The starting design was a 113-residue nanobody that sat against a mostly helical face of its target, an RNA polymerase sigma-70 region 2 domain-containing protein from Mucilaginibacter. All structures and binding effects described here were computed, and none was measured.

Target sequence: MKTTPAEQELIKAIARRDVAGAASLYDQYAGKLFKIICCSIADQQLAVAVLEETMLYIWNNCKDYHKQDSRLLLWMAGVARQMARKRVQSQQGSA

Starting nanobody: DVQLQASGGGSVQAGGSLRLSCVASQNIVRVAVVGWYRQVPGSQRERVALIFRDRIDYAGSVEGRFTISRDNAKNSIYLQMNNLKPEDSAVYYCRASLPRKYWGQGTQVTVSS

Predicted complex (target, then binder):
């Protein structure tokens, strides 16, 4: 239920805005979130673009996670699903 | 999958310079964490220099001597290594972070006294 010490350390690193924090975030979560995005987006190039948007959103908005009182991965997965859904809806409108 | 091709290694005397290059097969160099690590036999790979967006981080042991740069149009990152020391001898790897962590093939740098 509560965040782990490892999650708290990552959140602090992200708050410091240094490149080491970005490396830690991407190393730990990019692959997991990519799998989630690929569940609804089959086009690899599109899925990578959505992943880029997802990771940047998390990087820029990680302070909002504390307000939700949930596990960090669950919050990130929610962001990933929302980004993927938004892109699928946009593609349906244009294609 | 992303493929990364590193080149530019070689042998040089202490105080010399080398320039490493790394070319990515896909256009992810510009938006993710990219950069260089190095490894001596028996040790873990250690961070040398990383780029994330417009920010750069250097390991303390190389700061002031090495310069990382990138050319987004060529999907490439570079490492200019000046004033090389014997302790800089290692296999140098480039890496990218999307859609997951990828490593390039290593390029050997050997600095003799």

Residues are numbered sequentially along each chain, not by an antibody scheme. In the binder's CDR1 loop, Val31 lay against target Glu52, and Val33 against target Ala22, Ala23 and Tyr26. CDR2 gathered around target Val19, with its Phe52 also reaching target Ala22, Tyr26 and Trp59. In CDR3, Arg95 formed a salt bridge with target Asp27, while Leu98 and Pro99 covered a largely hydrophobic patch that included target Phe34, Val48 and Leu51. Each variant was made from the best design so far, called the incumbent, and compared with it.

The first variant had phenylalanine in place of Val31, threonine in place of Ile56 and glutamate in place of Lys101. The original residues had, respectively, rested on target Glu52, grazed Val19 and leaned on Asp27. It ranked far worse. Phe31 still met target Glu52, but Glu101 made no steady contact, the binder shifted, and its Ser97 left target Tyr26. Repulsion between the new carboxylate and target Asp27 may have contributed.

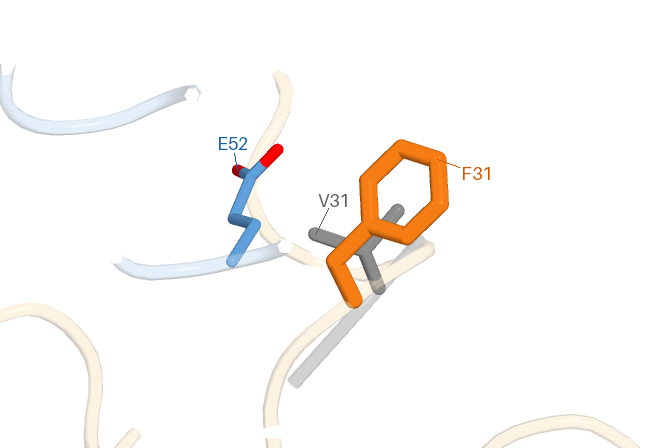
Phenylalanine in place of Val31 beside target Glu52, with the old side chain gray, the new one orange and the target blue. Throughout, dashed lines are the polar contacts of just the one model drawn; some don't hold up in repeat predictions, and the text doesn't count them.

Variant 2 carried leucine in place of Gln26, glycine in place of Leu98 and tyrosine in place of Arg100. Leu98 had contacted target Tyr26, Leu51 and Glu52, whereas Gln26 and Arg100 only brushed target Gln45 and Gly31. The mutations were predicted to diminish binding. Tyr100 reached target Phe34, but Leu26 had no stable partner and Gly98 made only faint contact. Stripping the side chain from position 98 probably left hydrophobic surface poorly covered.

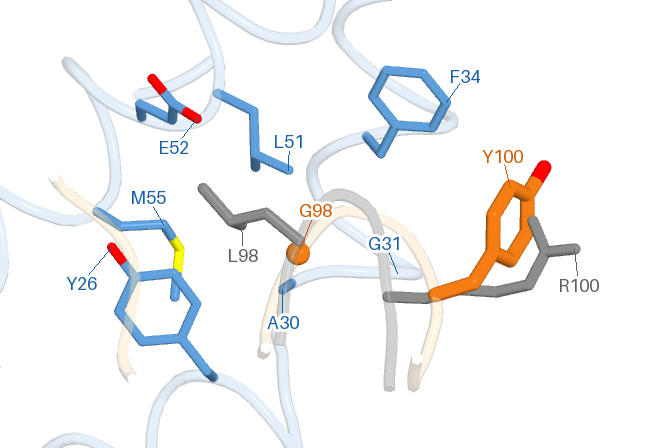
Glycine in place of Leu98 and tyrosine in place of Arg100, near target Tyr26, Phe34 and Leu51.

Next came aspartate in place of Ile51, glutamate in place of Arg53 and alanine in place of Leu98. Ile51 had skimmed target Val19, Arg53 had lain on target Leu56, and Leu98 had spanned target Tyr26, Leu51 and Glu52. This variant ranked far worse and could not be placed reliably on the target. Added negative charge near an acidic surface and a smaller side chain at 98 were both plausible causes.

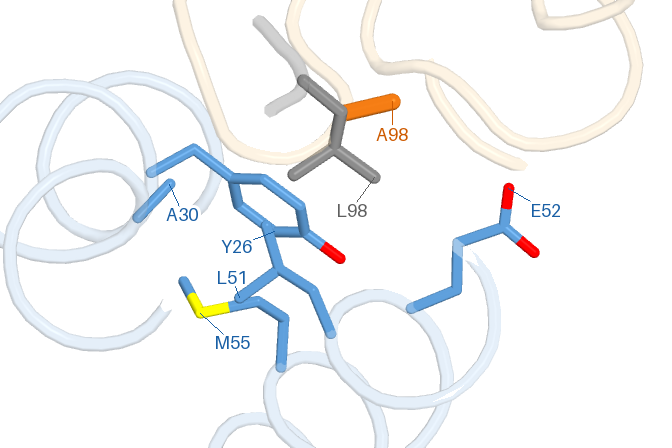
Alanine in place of Leu98, overlaid on the earlier pose, with target Tyr26, Leu51 and Glu52.

Variant 4 introduced histidine in place of Val31, glutamate in place of Asp57 and tryptophan in place of Pro99. Their target partners had been Glu52, Val19, and the pair Phe34 and Val48, respectively. The set was predicted to boost binding, and all three mutations were carried forward.

His31 formed a hydrogen bond with target Glu52 and a backbone hydrogen bond with Tyr26, and touched Val48 and Ala49. Glu57 bonded to the backbone of target Val19, despite nearing the like-charged Asp18, and Trp99 kept proline's partners. Elsewhere, binder Gln26, Arg53 and Ser97 gained polar links to target Gln44, Glu52 and Asp27, while binder Leu98 loosened. The added hydrogen bonds and broader ring may both have helped, but no mutation was tested alone.

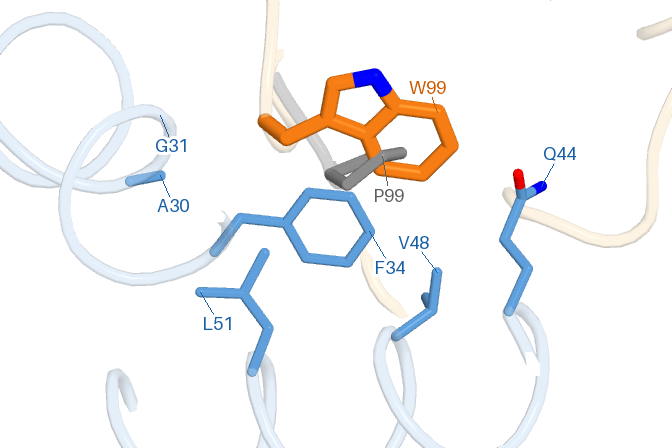
Tryptophan in place of Pro99, with target Phe34, Gln44 and Val48.

Variant 5 placed isoleucine in place of Leu50, which had covered target Val19 and Ala20, and glycine in place of Ser97, which had bonded to target Asp27. It ranked worse than the new incumbent. Ile50 retained only target Val19, and Gly97 merely brushed target Tyr26. Either the reduced packing or the missing hydroxyl could have been responsible.

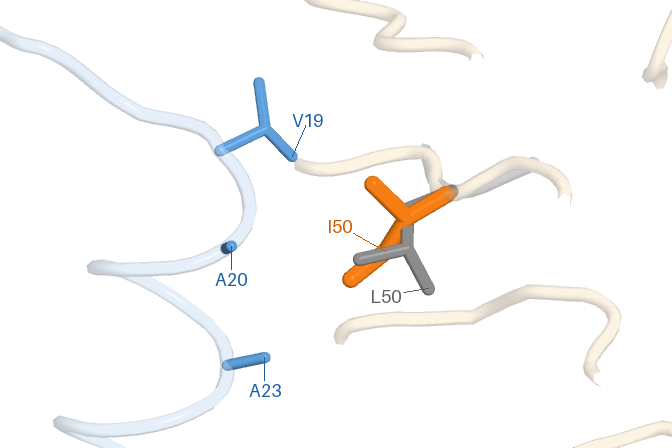
Isoleucine in place of Leu50, with target Val19, Ala20 and Ala23.

Histidine in place of Phe52 was then paired with lysine in place of Arg95. Phe52 had nestled against target Ala22, Tyr26 and Trp59, and Arg95 had bridged to target Asp27. The pair was predicted to diminish binding. Lys95 preserved the salt bridge, but His52 lost target Tyr26, suggesting that a smaller, more polar ring suited this aromatic pocket less well.

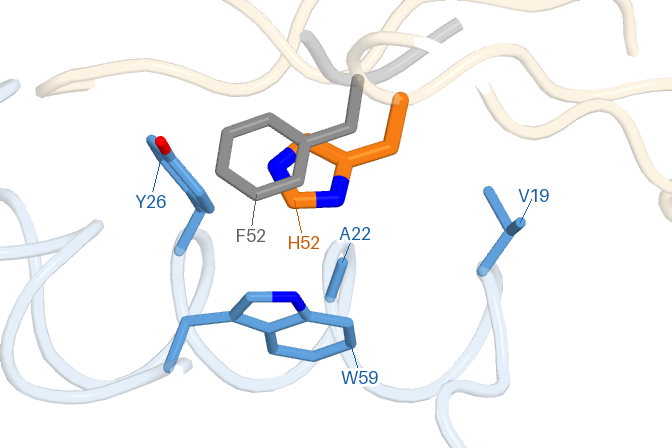
Histidine in place of Phe52, with target Ala22, Tyr26 and Trp59.

Variant 7 combined methionine in place of Phe52 with phenylalanine in place of both Ser97 and Trp99. The old residues had engaged the target's Trp59 pocket, Asp27, and Phe34 and Val48, in that order. The result ranked far worse. The binder adopted a different pose, with Phe99 in the former pocket of Phe52, Met52 on target Phe34 and Leu51, and Phe97 on target Glu52. The new side chains apparently no longer supported the original arrangement.

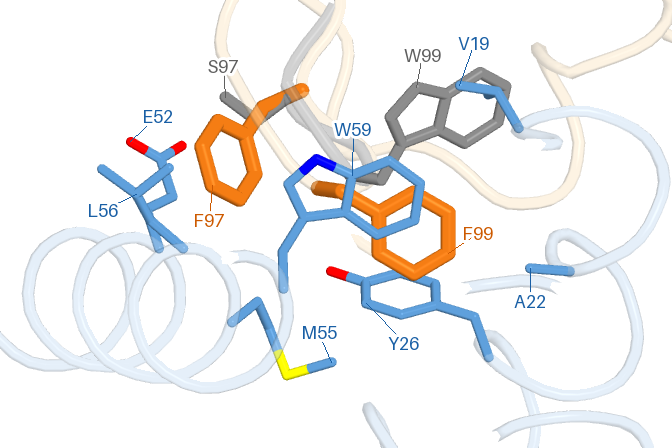
Phenylalanine in place of Trp99 and Ser97, with the old binder overlaid on the new pose, near target Tyr26, Glu52 and Trp59.

Variant 8 had threonine in place of Val33 and proline in place of Leu98. Val33 had sat on target Ala22, Ala23 and Tyr26, while Leu98 by now only skimmed target Tyr26, Ala30, Val48 and Leu51. The mutations were predicted to diminish binding greatly, and no trustworthy pose emerged. A hydroxyl in a nonpolar site or a proline constraining CDR3 might have been at fault.

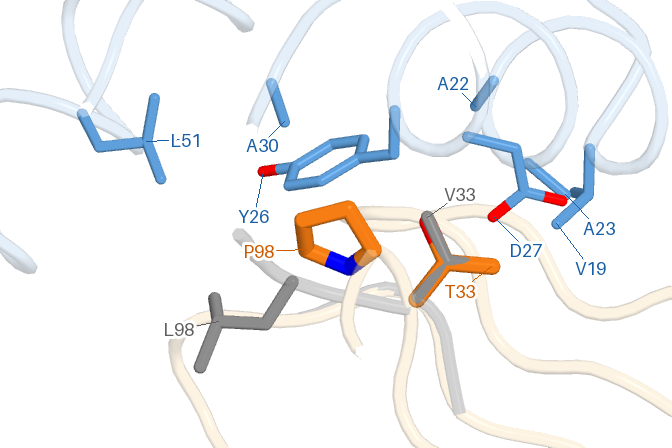
Threonine in place of Val33 and proline in place of Leu98, overlaid on the earlier pose, with target Ala22, Ala23, Tyr26 and Leu51.

Variant 9 brought histidine in place of Val33, methionine in place of Leu50 and glycine in place of Glu57. Together the old residues had lined the target from Asp18 to Tyr26. It ranked far worse. His33 kept valine's partners and bonded to the target backbone at Val19 and Ala23, and Met50 kept leucine's partners, but Gly57 lost its backbone bond to target Val19. That loss, or the cost of burying a polar ring, may have outweighed the new bonds.

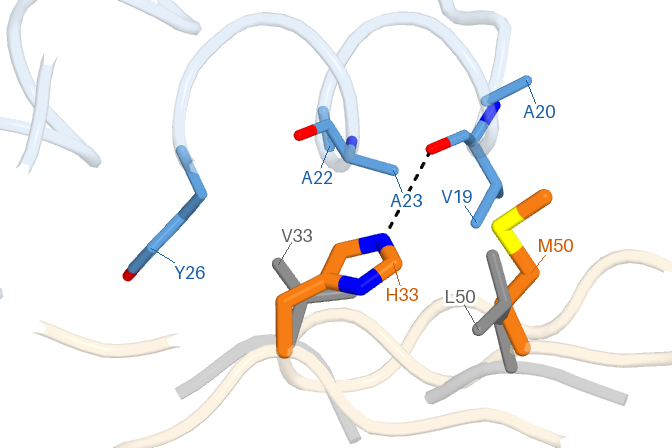
Histidine in place of Val33 and methionine in place of Leu50, with target Val19, Ala20, Ala23 and Tyr26.

In variant 10, threonine stood in place of Ser97, the partner of target Asp27, and proline in place of Trp99, which had covered target Phe34 and Val48. Binding was predicted to diminish sharply. Thr97 lay on target Tyr26 without bonding to Asp27. Pro99 kept target Phe34 and made a backbone bond with Gly31 but lost Val48. Binder His31 also lost contacts, so the damage was probably spread across two loops.

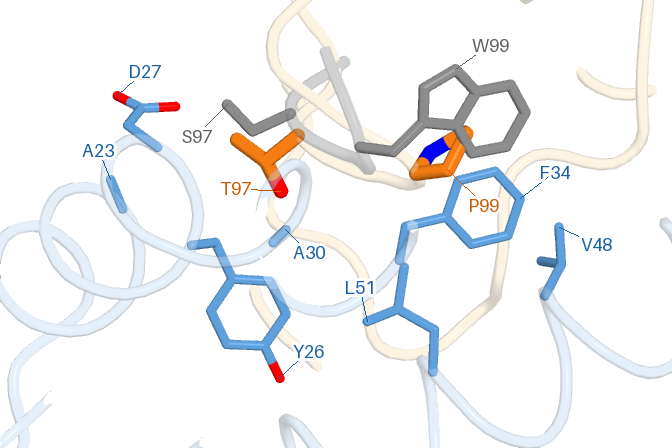
Proline in place of Trp99 and threonine in place of Ser97, with target Tyr26, Asp27, Phe34 and Val48.

Tryptophan in place of Glu57 was tried alongside tyrosine in place of Trp99. Glu57 had bonded to the backbone of target Val19, and Trp99 had rested on target Phe34 and Val48. This variant ranked far worse. Tyr99 held both contacts and added a hydrogen bond to target Gln44, but Trp57 touched target Val19 without the backbone bond, and the pose moved. Exchanging a hydrogen-bond acceptor for a bulky ring may have displaced CDR2.

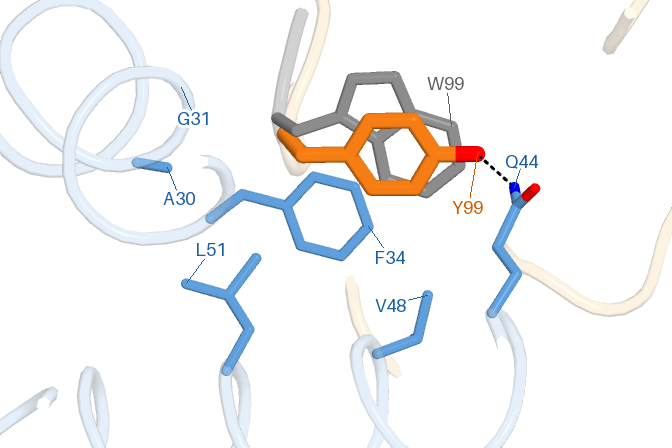
Tyrosine in place of Trp99, with target Phe34, Gln44 and Val48.

Variant 12 contained isoleucine in place of Arg30, tyrosine in place of Arg53 and valine in place of Ser97. Arg30 had grazed target Glu52, Arg53 had bridged to it while touching target Leu56, and Ser97 had bonded to target Asp27. The combination was predicted to diminish binding greatly. Ile30 made no lasting contact, Tyr53 kept only target Leu56, and Val97 lay on target Tyr26. The lost polar links to the target's acids were a likely cost.

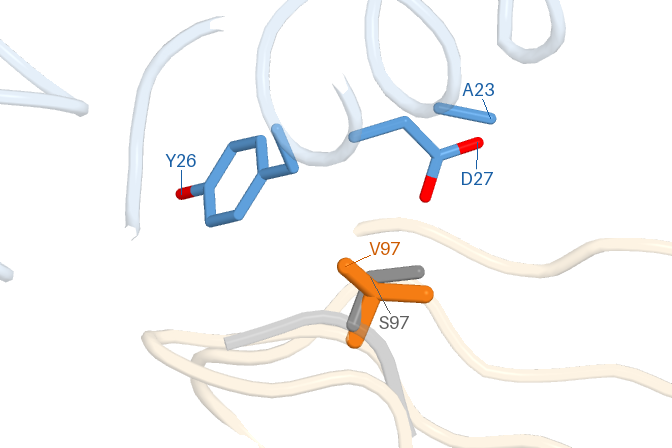
Valine in place of Ser97, with target Ala23, Tyr26 and Asp27.

Variant 13 had leucine in place of Ile51, isoleucine in place of Arg95 and arginine in place of Lys101. Ile51 had scarcely met target Val19, while both basic residues had contacted target Asp27, Arg95 through a salt bridge. The ranking was essentially unchanged. Position 51 stayed peripheral and Ile95 disengaged, but Arg101 now bridged to target Asp27. One arginine seemed able to stand in for the other.

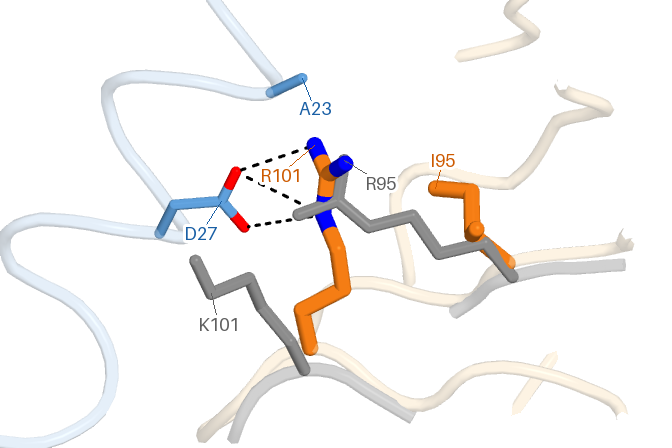
Arginine in place of Lys101 and isoleucine in place of Arg95, with target Ala23 and Asp27.

Variant 14 used methionine in place of His31, leucine in place of Phe52 and valine in place of Trp99. His31 had bonded to target Glu52 and Tyr26, Phe52 had occupied the target's Trp59 pocket, and Trp99 had covered target Phe34 and Val48. It ranked far worse. Met31 made neither hydrogen bond, Leu52 hardly reached the pocket walls, and Val99 lost target Val48, though it gained a backbone bond to Gly31. Removing three rings at once probably loosened the fit.

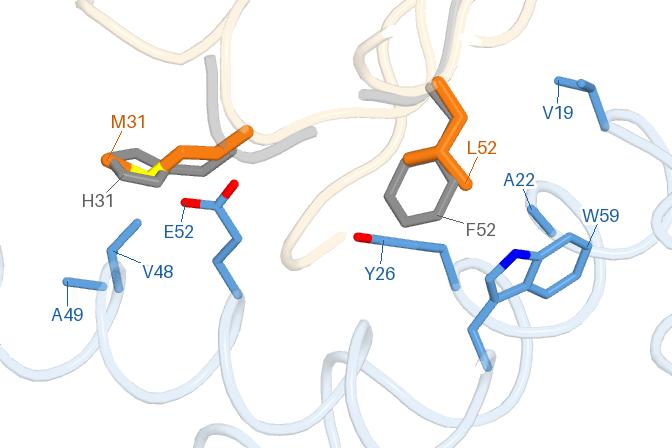
Methionine in place of His31 and leucine in place of Phe52, with target Tyr26, Val48, Glu52 and Trp59.

Variant 15 carried threonine in place of Ile56, phenylalanine in place of Trp99 and alanine in place of Lys101. On the target, these residues had respectively grazed Val19, covered Phe34 and Val48, and leaned on Asp27. The mutations were predicted to diminish binding. Thr56 and Phe99 kept the same partners, and Ala101 had none. The smaller ring may have buried less surface, although the contacts did not settle the cause.

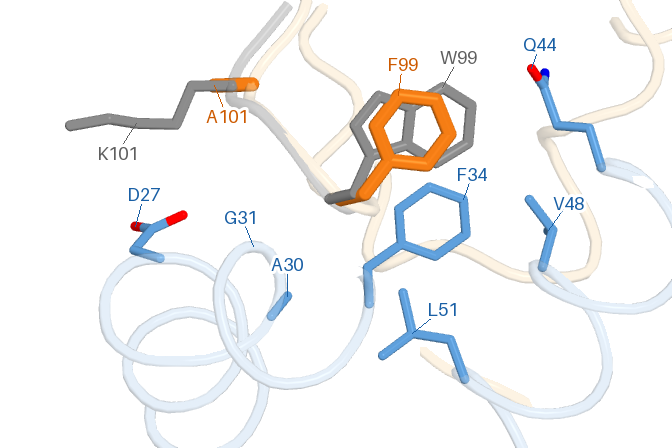
Phenylalanine in place of Trp99 and alanine in place of Lys101, with target Asp27, Phe34 and Val48.

Tyrosine in place of Arg30, aspartate in place of Ser97 and glutamine in place of Lys101 made up variant 16. Arg30 had brushed target Glu52, and the other two had contacted target Asp27. The variant ranked far worse. Tyr30 found no steady partner and Gln101 bonded to target Asp27, but Asp97, lying on target Tyr26, brought its negative charge close to that same aspartate. Repulsion was a likely contributor.

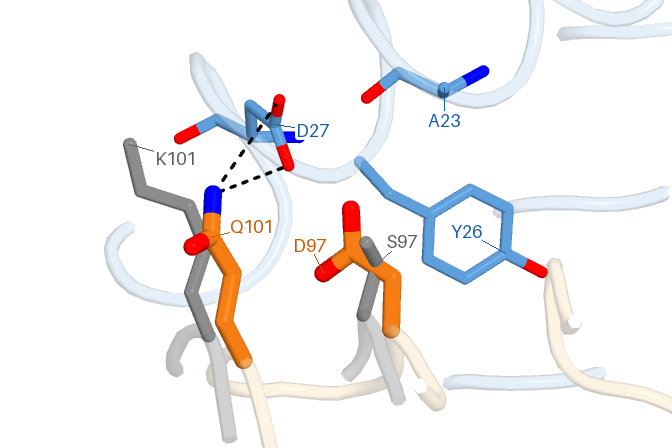
Aspartate in place of Ser97 and glutamine in place of Lys101, with target Tyr26 and Asp27.

Variant 17 had tyrosine in place of Asn27 and valine in place of Ile51, residues that had only glancing contact with target Gln45 and Val19. Predicted binding stayed about the same. Both replacements remained just as marginal, which probably explained the tolerance.

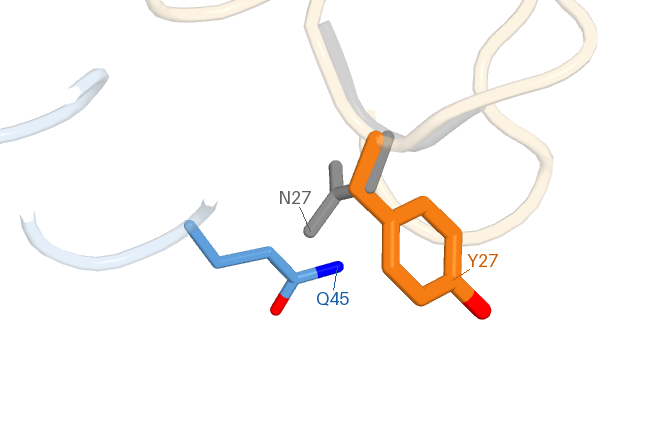
Tyrosine in place of Asn27, with target Gln45.

Variant 18 combined threonine in place of Ile56, phenylalanine in place of Leu98 and alanine in place of Lys101. Ile56 had grazed target Val19, Leu98 had sat loosely among target Tyr26, Ala30, Val48 and Leu51, and Lys101 had touched target Asp27. It ranked better and became the incumbent, with all three mutations retained.

Phe98 pressed against target Tyr26, Val48, Leu51 and Glu52, while Thr56 stayed peripheral and Ala101 made no steady contact. Binder Gln26 lost its bond to target Gln44, and binder His31 gave up target Tyr26 and Val48. Because the mutations at 56 and 101 had also appeared in the poorer variant 15, fuller packing by Phe98 was the likeliest source of the gain, though it was not isolated.

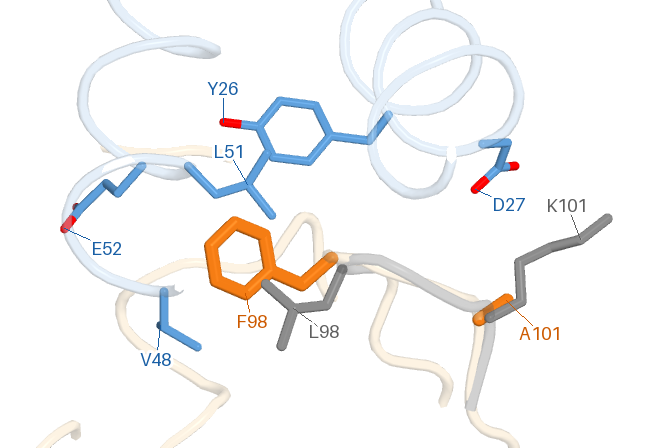
Phenylalanine in place of Leu98 and alanine in place of Lys101, with target Tyr26, Asp27, Val48, Leu51 and Glu52.

Variant 19 introduced leucine in place of Val34, which had no stable target contact, and glutamine in place of Arg53, which had bridged to target Glu52 and lain on Leu56. The pair was predicted to boost binding, and both mutations were kept. Leu34 still had no stable partner, and Gln53 lost the salt bridge and only skimmed target Leu56. The contacts did not explain the improvement.

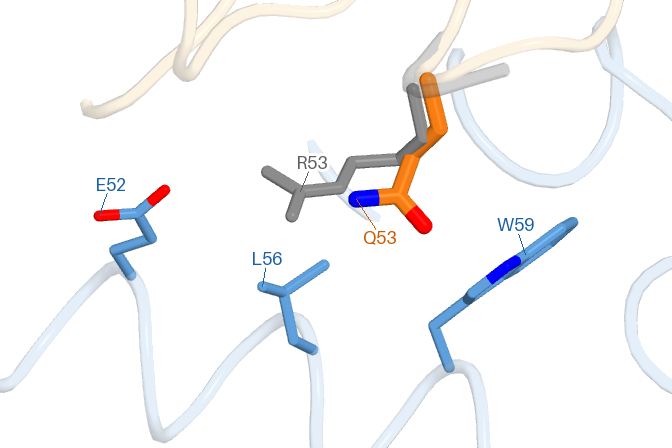
Glutamine in place of Arg53, with target Glu52, Leu56 and Trp59.

Variant 19 was the best design overall. It ranked far better than the start, and its interface was predicted with confidence. It carried His31, Glu57 and Trp99 from variant 4, Thr56, Phe98 and Ala101 from variant 18, and its own Leu34 and Gln53.

Final nanobody: DVQLQASGGGSVQAGGSLRLSCVASQNIVRHAVLGWYRQVPGSQRERVALIFQDRTEYAGSVEGRFTISRDNAKNSIYLQMNNLKPEDSAVYYCRASFWRAYWGQGTQVTVSS

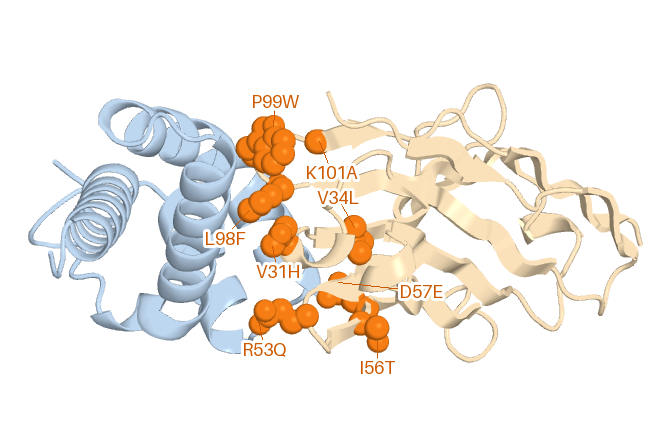
The final complex, with the target pale blue, the binder pale orange and the side chains that differ from the start as orange spheres.

Since mutations always came in groups, the preferences at single positions remain inferences. The predictions favored three large aromatic side chains on the target's hydrophobic face: binder Phe52 against target Ala22, Tyr26 and Trp59, binder Phe98 against target Tyr26, Val48 and Leu51, and binder Trp99 against target Phe34 and Val48. Aliphatic residues, the binder's Val33 and Leu50, completed the cover around target Val19, Ala20, Ala22 and Ala23.

Around that core, the predictions favored well-placed polar groups: histidine at 31 to bond with target Glu52, glutamate at 57 to reach the target backbone at Val19 and Ala20, and serine at 97 plus an arginine, at 95 or possibly 101, to engage target Asp27. A salt bridge from position 53 was dispensable, and binder positions 27 and 51 tolerated tyrosine and aliphatic residues, respectively. The changes to avoid were those found in poorer variants: smaller side chains at 52, 98 or 99, polar ones at 33, loss of the acceptor at 57, acids facing target Asp27, and every replacement tried for Ser97.